The target is 5-formyltetrahydrofolate cyclo-ligase from Flavobacteriales, an enzyme of folate metabolism, and the sequence may cover just one domain. Its binding site combines a lysine-rich N-terminal helix with several loops bearing aromatic residues.

Target sequence: MKKNVRKEYLAKRKQFTTTEINAWSLKIADIFLNSEFTQHQTFHVFLSMPKFNEVNTQYIIDELLRQGKDVVVPKMDGKQLLSCPYTNETKLVKNSWGIMEPESNQEVSPDKIDVVIVPMLISDAKGNRIGYGGGFYDRFLSSLDEKTKFVGVNFFESVKEDIPREEFDVLLDYLITPNDIYKFDK

Starting binder, a 91-residue minibinder: MTLKEIVEIMKGLNEKEAKEYLEKLKEKKKKELEKAKKDKSLSEKERKKRVKAVKHFVDNIEIFQFLIENLFEYEDVIEFLSVLLEGVESY

All structures and outcomes here come from computation, not experiment. Each design is built on the baseline, the best binder so far, and compared with it.

## Design 1: position 14

The binder receives serine in place of Asn14, and the predicted verdict is neutral for binding. Neither side chain makes a steady target contact from this loop. The baseline stands.

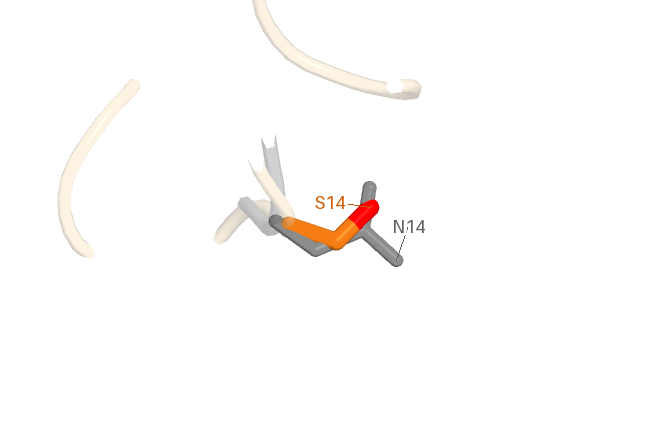
Serine in place of Asn14, with the old side chain gray and the new one orange; target residues, blue in close-ups, are too distant to appear. Each close-up shows one of several predicted models, with close polar atoms joined by dashes; the discussion ignores those that don't recur across predictions.

## Design 2: position 68

With glutamate in place of Ile68, the binder is predicted to hold the target more loosely. Both residues, on helix 3, only graze target Lys3, so the new charge gains no salt bridge. Binder Leu71 adds contact with target Arg6, but the contacts do not explain the loss. The mutation is dropped.

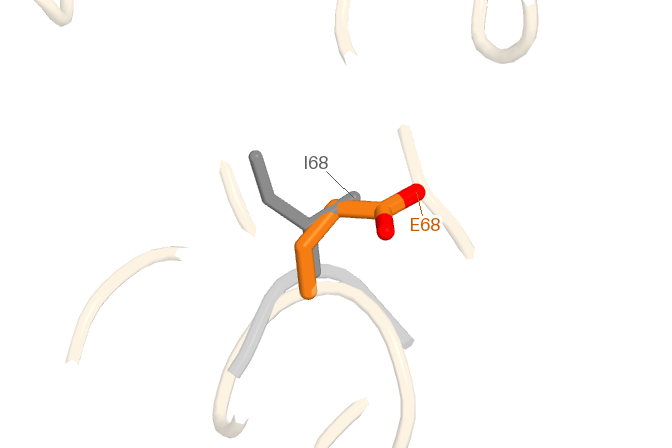
Glutamate in place of Ile68, with no target residue near enough to draw.

## Design 3: positions 66 and 89

Taken together, lysine in place of Phe66 and lysine in place of Glu89 appear to favor binding in the model. On helix 3, Lys66 keeps the ring's contact with target Gly134 but brings a positive charge near target Arg139. Position 89, in a loop, has no steady contact before or after.

Elsewhere, binder Asp59 gains contact with target Lys79, while hydrogen bonds to target Ser96 and Arg6 and binder Leu81's packing against target Trp97 are lost. These changes do not explain the gain, and neither lysine can be credited alone. Both enter the baseline.

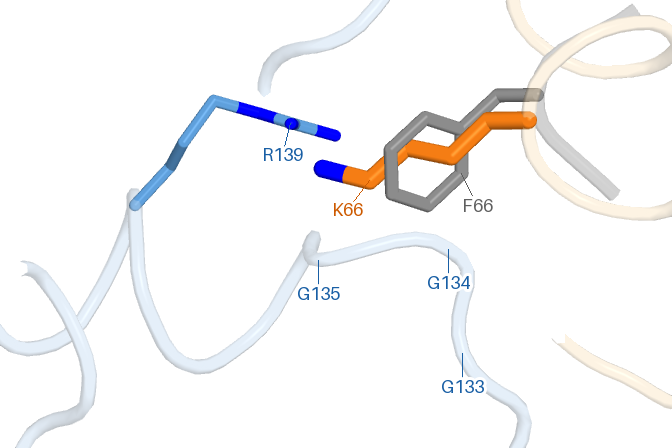
Lysine in place of Phe66, beside target Gly133, Gly134, Gly135 and Arg139.

## Design 4: position 3

With glutamine in place of Leu3, predicted affinity is about unchanged. On helix 1, the glutamine lies against target Ser96 and Trp97 as leucine does, and adds a hydrogen bond to Ser96. That bond may merely repay the cost of taking an amide out of water. Leucine stays.

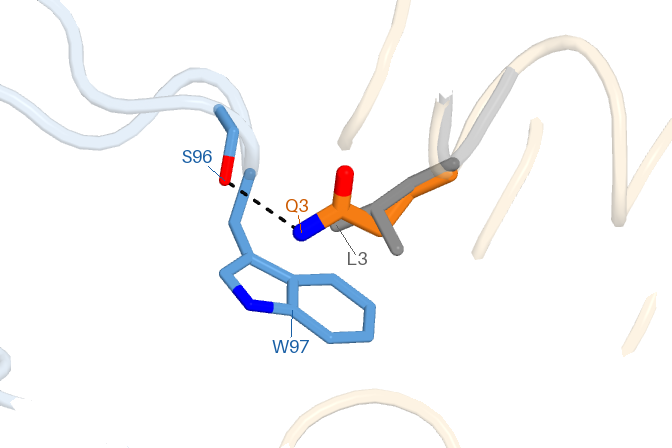
Glutamine in place of Leu3, beside target Ser96 and Trp97.

## Design 5: position 60

Here we model aspartate in place of Asn60, and it appears to leave binding unaffected. Both helix 3 residues touch target Trp97 and hydrogen-bond to it, probably because they share a shape and an accepting oxygen. Asparagine stays.

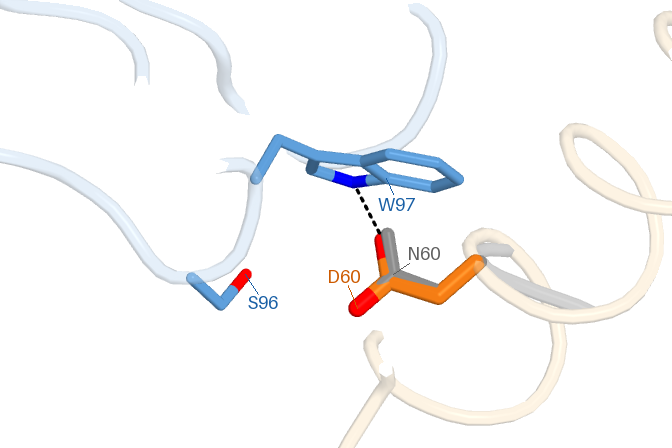
Aspartate in place of Asn60, beside target Ser96 and Trp97.

## Design 6: positions 72 and 83

Next come glycine in place of Phe72 and lysine in place of Val83, a pair predicted to stabilize binding. Loop position 72 gives up its ring's contacts with target Arg6, Lys7 and Leu10 but keeps a backbone hydrogen bond to Lys3. On helix 4, Lys83 preserves valine's contacts with target Lys51 and Phe52 and adds a hydrogen bond to the Lys51 backbone.

The new bond may help, as may glycine's freedom to turn, but their effects cannot be separated. Both mutations are carried forward.

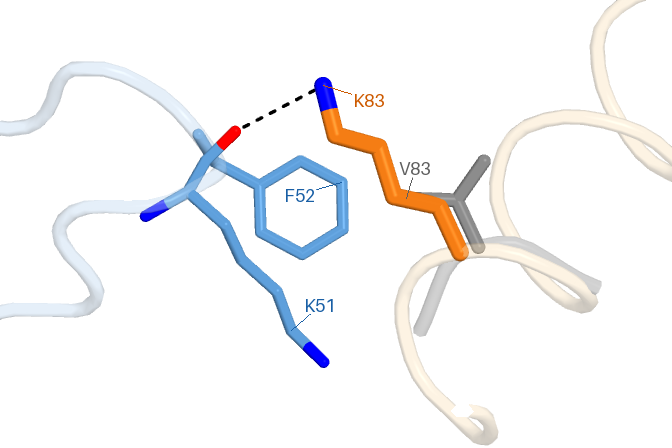
Lysine in place of Val83, beside target Lys51 and Phe52.

## Design 7: positions 56 and 68

Given serine in place of His56 and asparagine in place of Ile68, the binder is expected to bind more loosely. On helix 3, His56 touches target Asp77 and Gly78 and hydrogen-bonds to Asp77; the shorter serine does neither. Asn68 loses isoleucine's faint contact with target Lys3. Binder Asp59 also loses target Lys79, and Gly72 its bond to Lys3.

The missing histidine is a plausible cause, but a polar residue at 68 also fares worse in design 2. Neither mutation is kept.

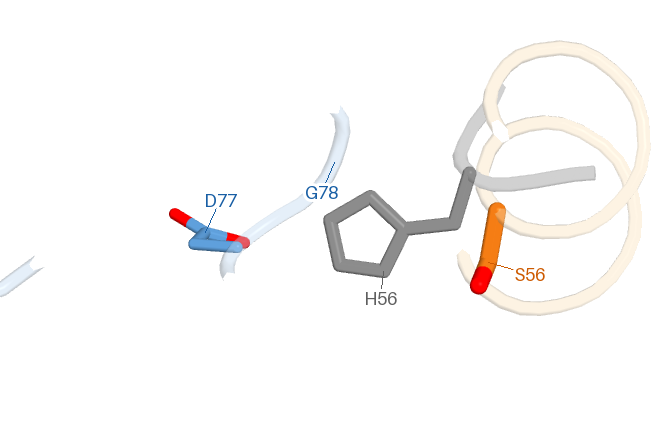
Serine in place of His56, beside target Asp77 and Gly78.

## Design 8: position 50

On its own, lysine in place of Arg50 appears neutral in the prediction. The charge is conserved, and neither residue steadily reaches the target from this part of helix 3. Arginine stays.

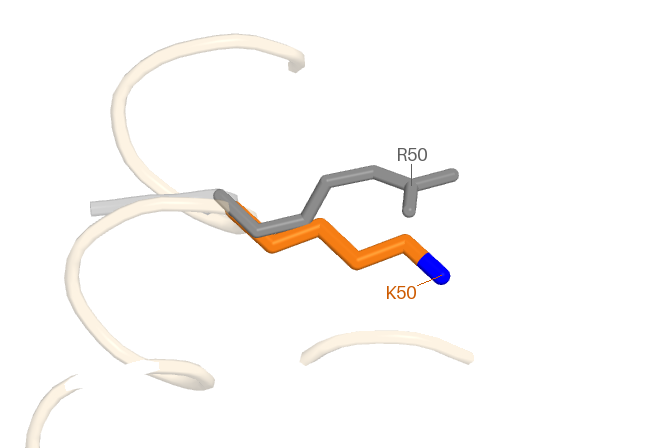
Lysine in place of Arg50, with no target residue near enough to draw.

## Design 9: positions 63 and 84

With lysine in place of Ile63 and glutamine in place of Leu84, predicted affinity is sharply reduced. In the baseline, Ile63 on helix 3 rests against target Lys79, Trp97 and Phe136. Leu84 on helix 4 meets target Phe52, Trp97 and Ile99 and makes a backbone hydrogen bond to Lys51.

The mutant cannot be placed reliably, so its contacts are unknown. Polar groups plausibly suit these greasy surfaces poorly, though either mutation could be responsible. Both are discarded.

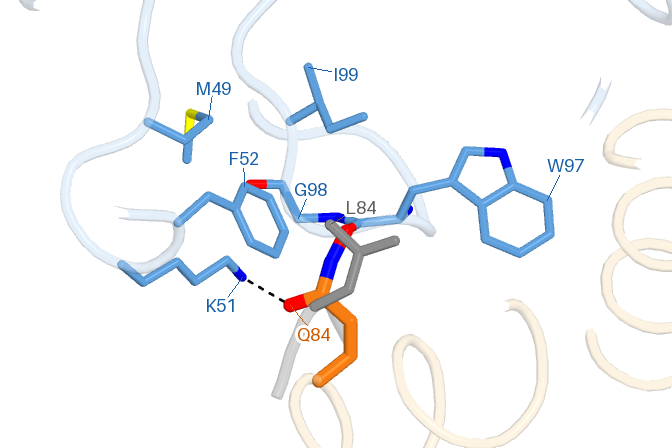
Glutamine in place of Leu84, with target Lys51, Phe52, Trp97 and Ile99 among the neighbors.

## Design 10: position 81

Modeling valine in place of Leu81 appears to leave binding much as it is. From helix 4, valine meets target Trp97 more fully than leucine does. Binder Leu67 also reaches Trp97, and Asn60 regains its bond to Ser96, but His56 loses target Asp77 and Gly78. Gains and losses may cancel, and leucine stays.

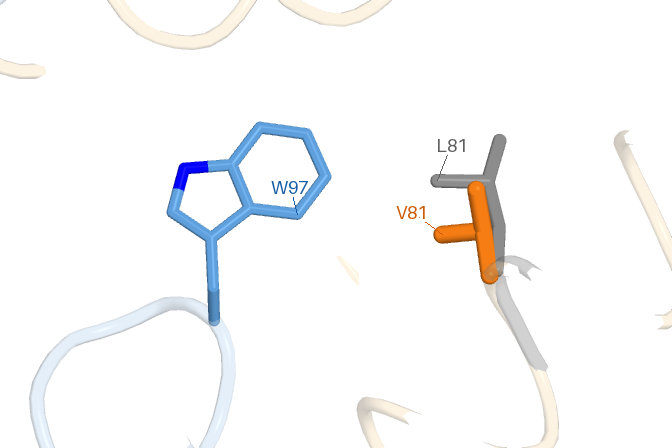
Valine in place of Leu81, beside target Trp97.

## Design 11: positions 63 and 84

This design carries leucine in place of Ile63 and isoleucine in place of Leu84, and is predicted to be strongly destabilizing for binding. The baseline residues both touch target Trp97, whereas the mutant has no trustworthy bound arrangement. Since size and hydrophobicity are conserved, branching probably matters at one or both positions. The swap is discarded.

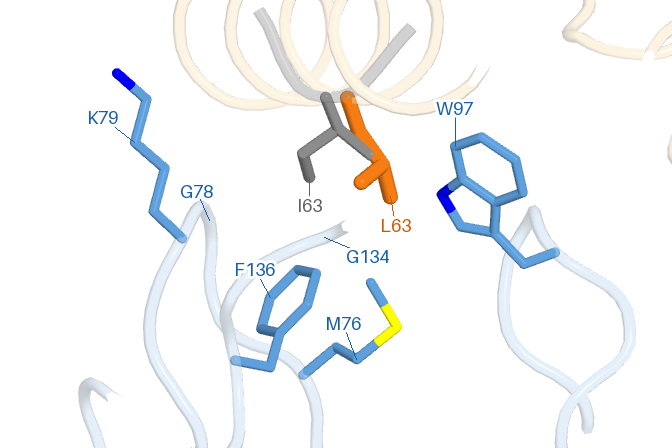
Leucine in place of Ile63, with target Lys79, Trp97 and Phe136 among the neighbors.

## Design 12: positions 67 and 69

With valine in place of Leu67 and aspartate in place of Glu69, the binder is predicted to bind far more loosely. Both mutations shorten helix 3 side chains. Leu67 brushes target Tyr132, Gly133 and Gly134, valine only Gly134, while position 69 keeps its backbone bond to target Lys3.

Farther off, binder His56 and Asp59 lose contacts with target residues 77 to 79. Both new residues favor helices less, so the helix may shift. Neither is kept.

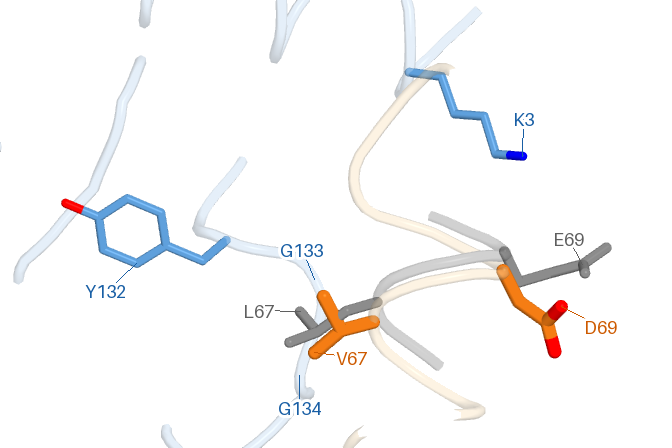
Valine in place of Leu67 and aspartate in place of Glu69, near target Lys3, Tyr132, Gly133 and Gly134.

## Design 13: positions 69 and 81

Together, phenylalanine in place of Glu69 and arginine in place of Leu81 appear to disfavor modeled binding strongly. In the baseline, Glu69 makes a backbone bond to target Lys3 and Leu81 lightly touches target Trp97. No dependable complex emerges for the mutant. Losing an acid near the target's basic helix could hurt, as could a bulky charge where leucine and valine both fit. Both mutations are dropped.

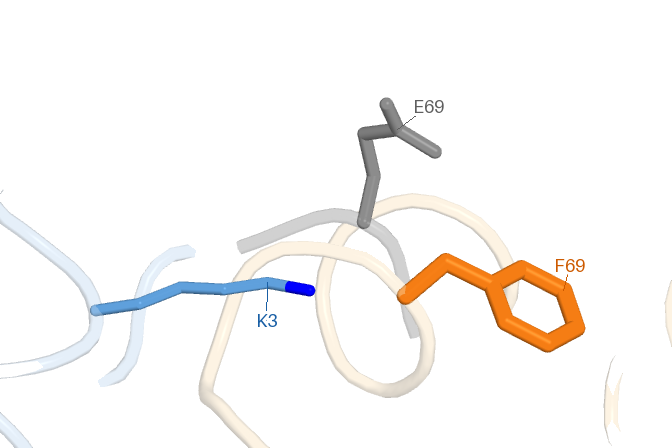
Phenylalanine in place of Glu69 near target Lys3, with the variant laid onto the baseline's pose.

## Design 14: position 64

With methionine in place of Phe64, predicted affinity improves. Both helix 3 residues lie against target Trp97, and the only contact change is that binder His56 loses target Gly78. The flexible methionine may fit the indole better than a rigid ring, though the contacts alone do not show why. Met64 joins the baseline.

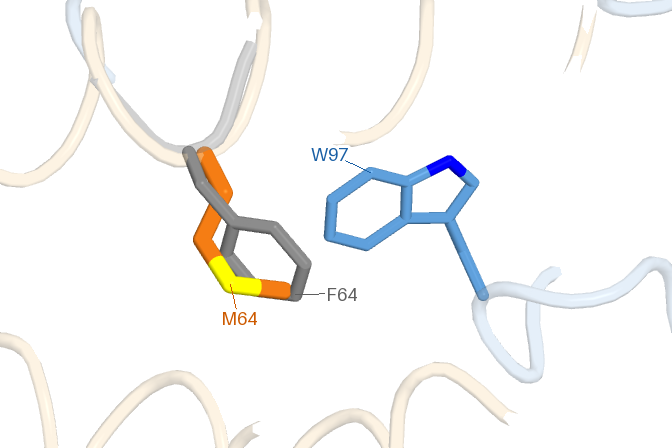
Methionine in place of Phe64, beside target Trp97.

## Design 15: position 63

We model arginine in place of Ile63, and it appears to impair binding severely. Arginine still meets target Trp97 and Phe136 but trades Lys79 for Met76, while binder Lys66 loses target Gly134. Together with designs 9 and 11, this single mutation suggests that the pocket prefers isoleucine's compact, uncharged shape. Isoleucine stays.

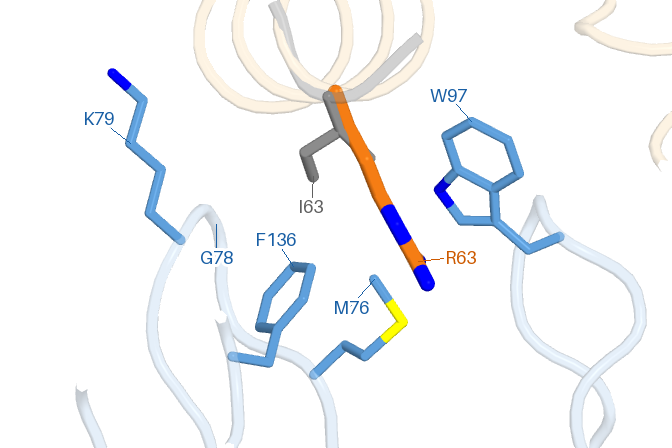
Arginine in place of Ile63, beside target Met76, Gly78, Lys79, Trp97 and Phe136.

## What the target wants

The best binder is design 14, carrying Met64, Lys66, Gly72, Lys83 and Lys89. It is predicted to bind far better than the starting binder, with a confidently modeled interface.

Final sequence: MTLKEIVEIMKGLNEKEAKEYLEKLKEKKKKELEKAKKDKSLSEKERKKRVKAVKHFVDNIEIMQKLIENLGEYEDVIEFLSKLLEGVKSY

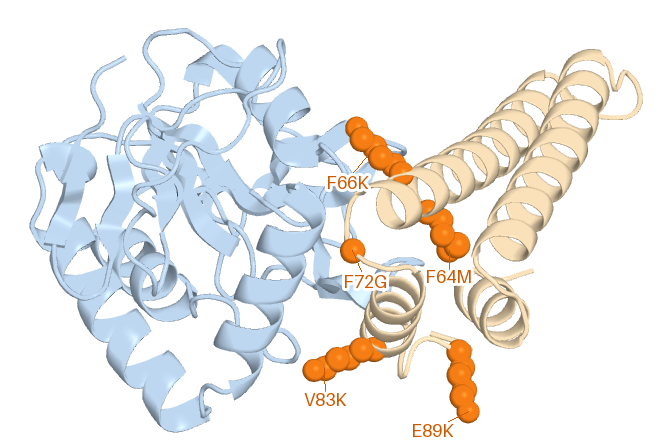
The final complex, with the target pale blue, the binder pale orange and the changed side chains as orange spheres.

The predictions favor a hydrophobic center around target Trp97, supplied by binder Ile63, Met64, Leu84 and Leu85, with Phe80 against target Phe52 and Tyr132. Methionine is preferred to phenylalanine at 64, and leucine or valine serves at 81.

Polar residues surround this center. Binder His56 and Asn60 provide hydrogen bonds, while Glu62, Asp76 and Glu79, none of them varied here, form salt bridges with target Lys79, Lys7 and Lys14, respectively. Lys66 with Lys89, and Gly72 with Lys83, are favored as pairs.

The predictions argue against arginine at 63, against even swapping the isomers at 63 and 84, and against polar residues at 68. Replacing His56, Leu67 or Glu69 also calls for caution, although that evidence comes only from double mutants.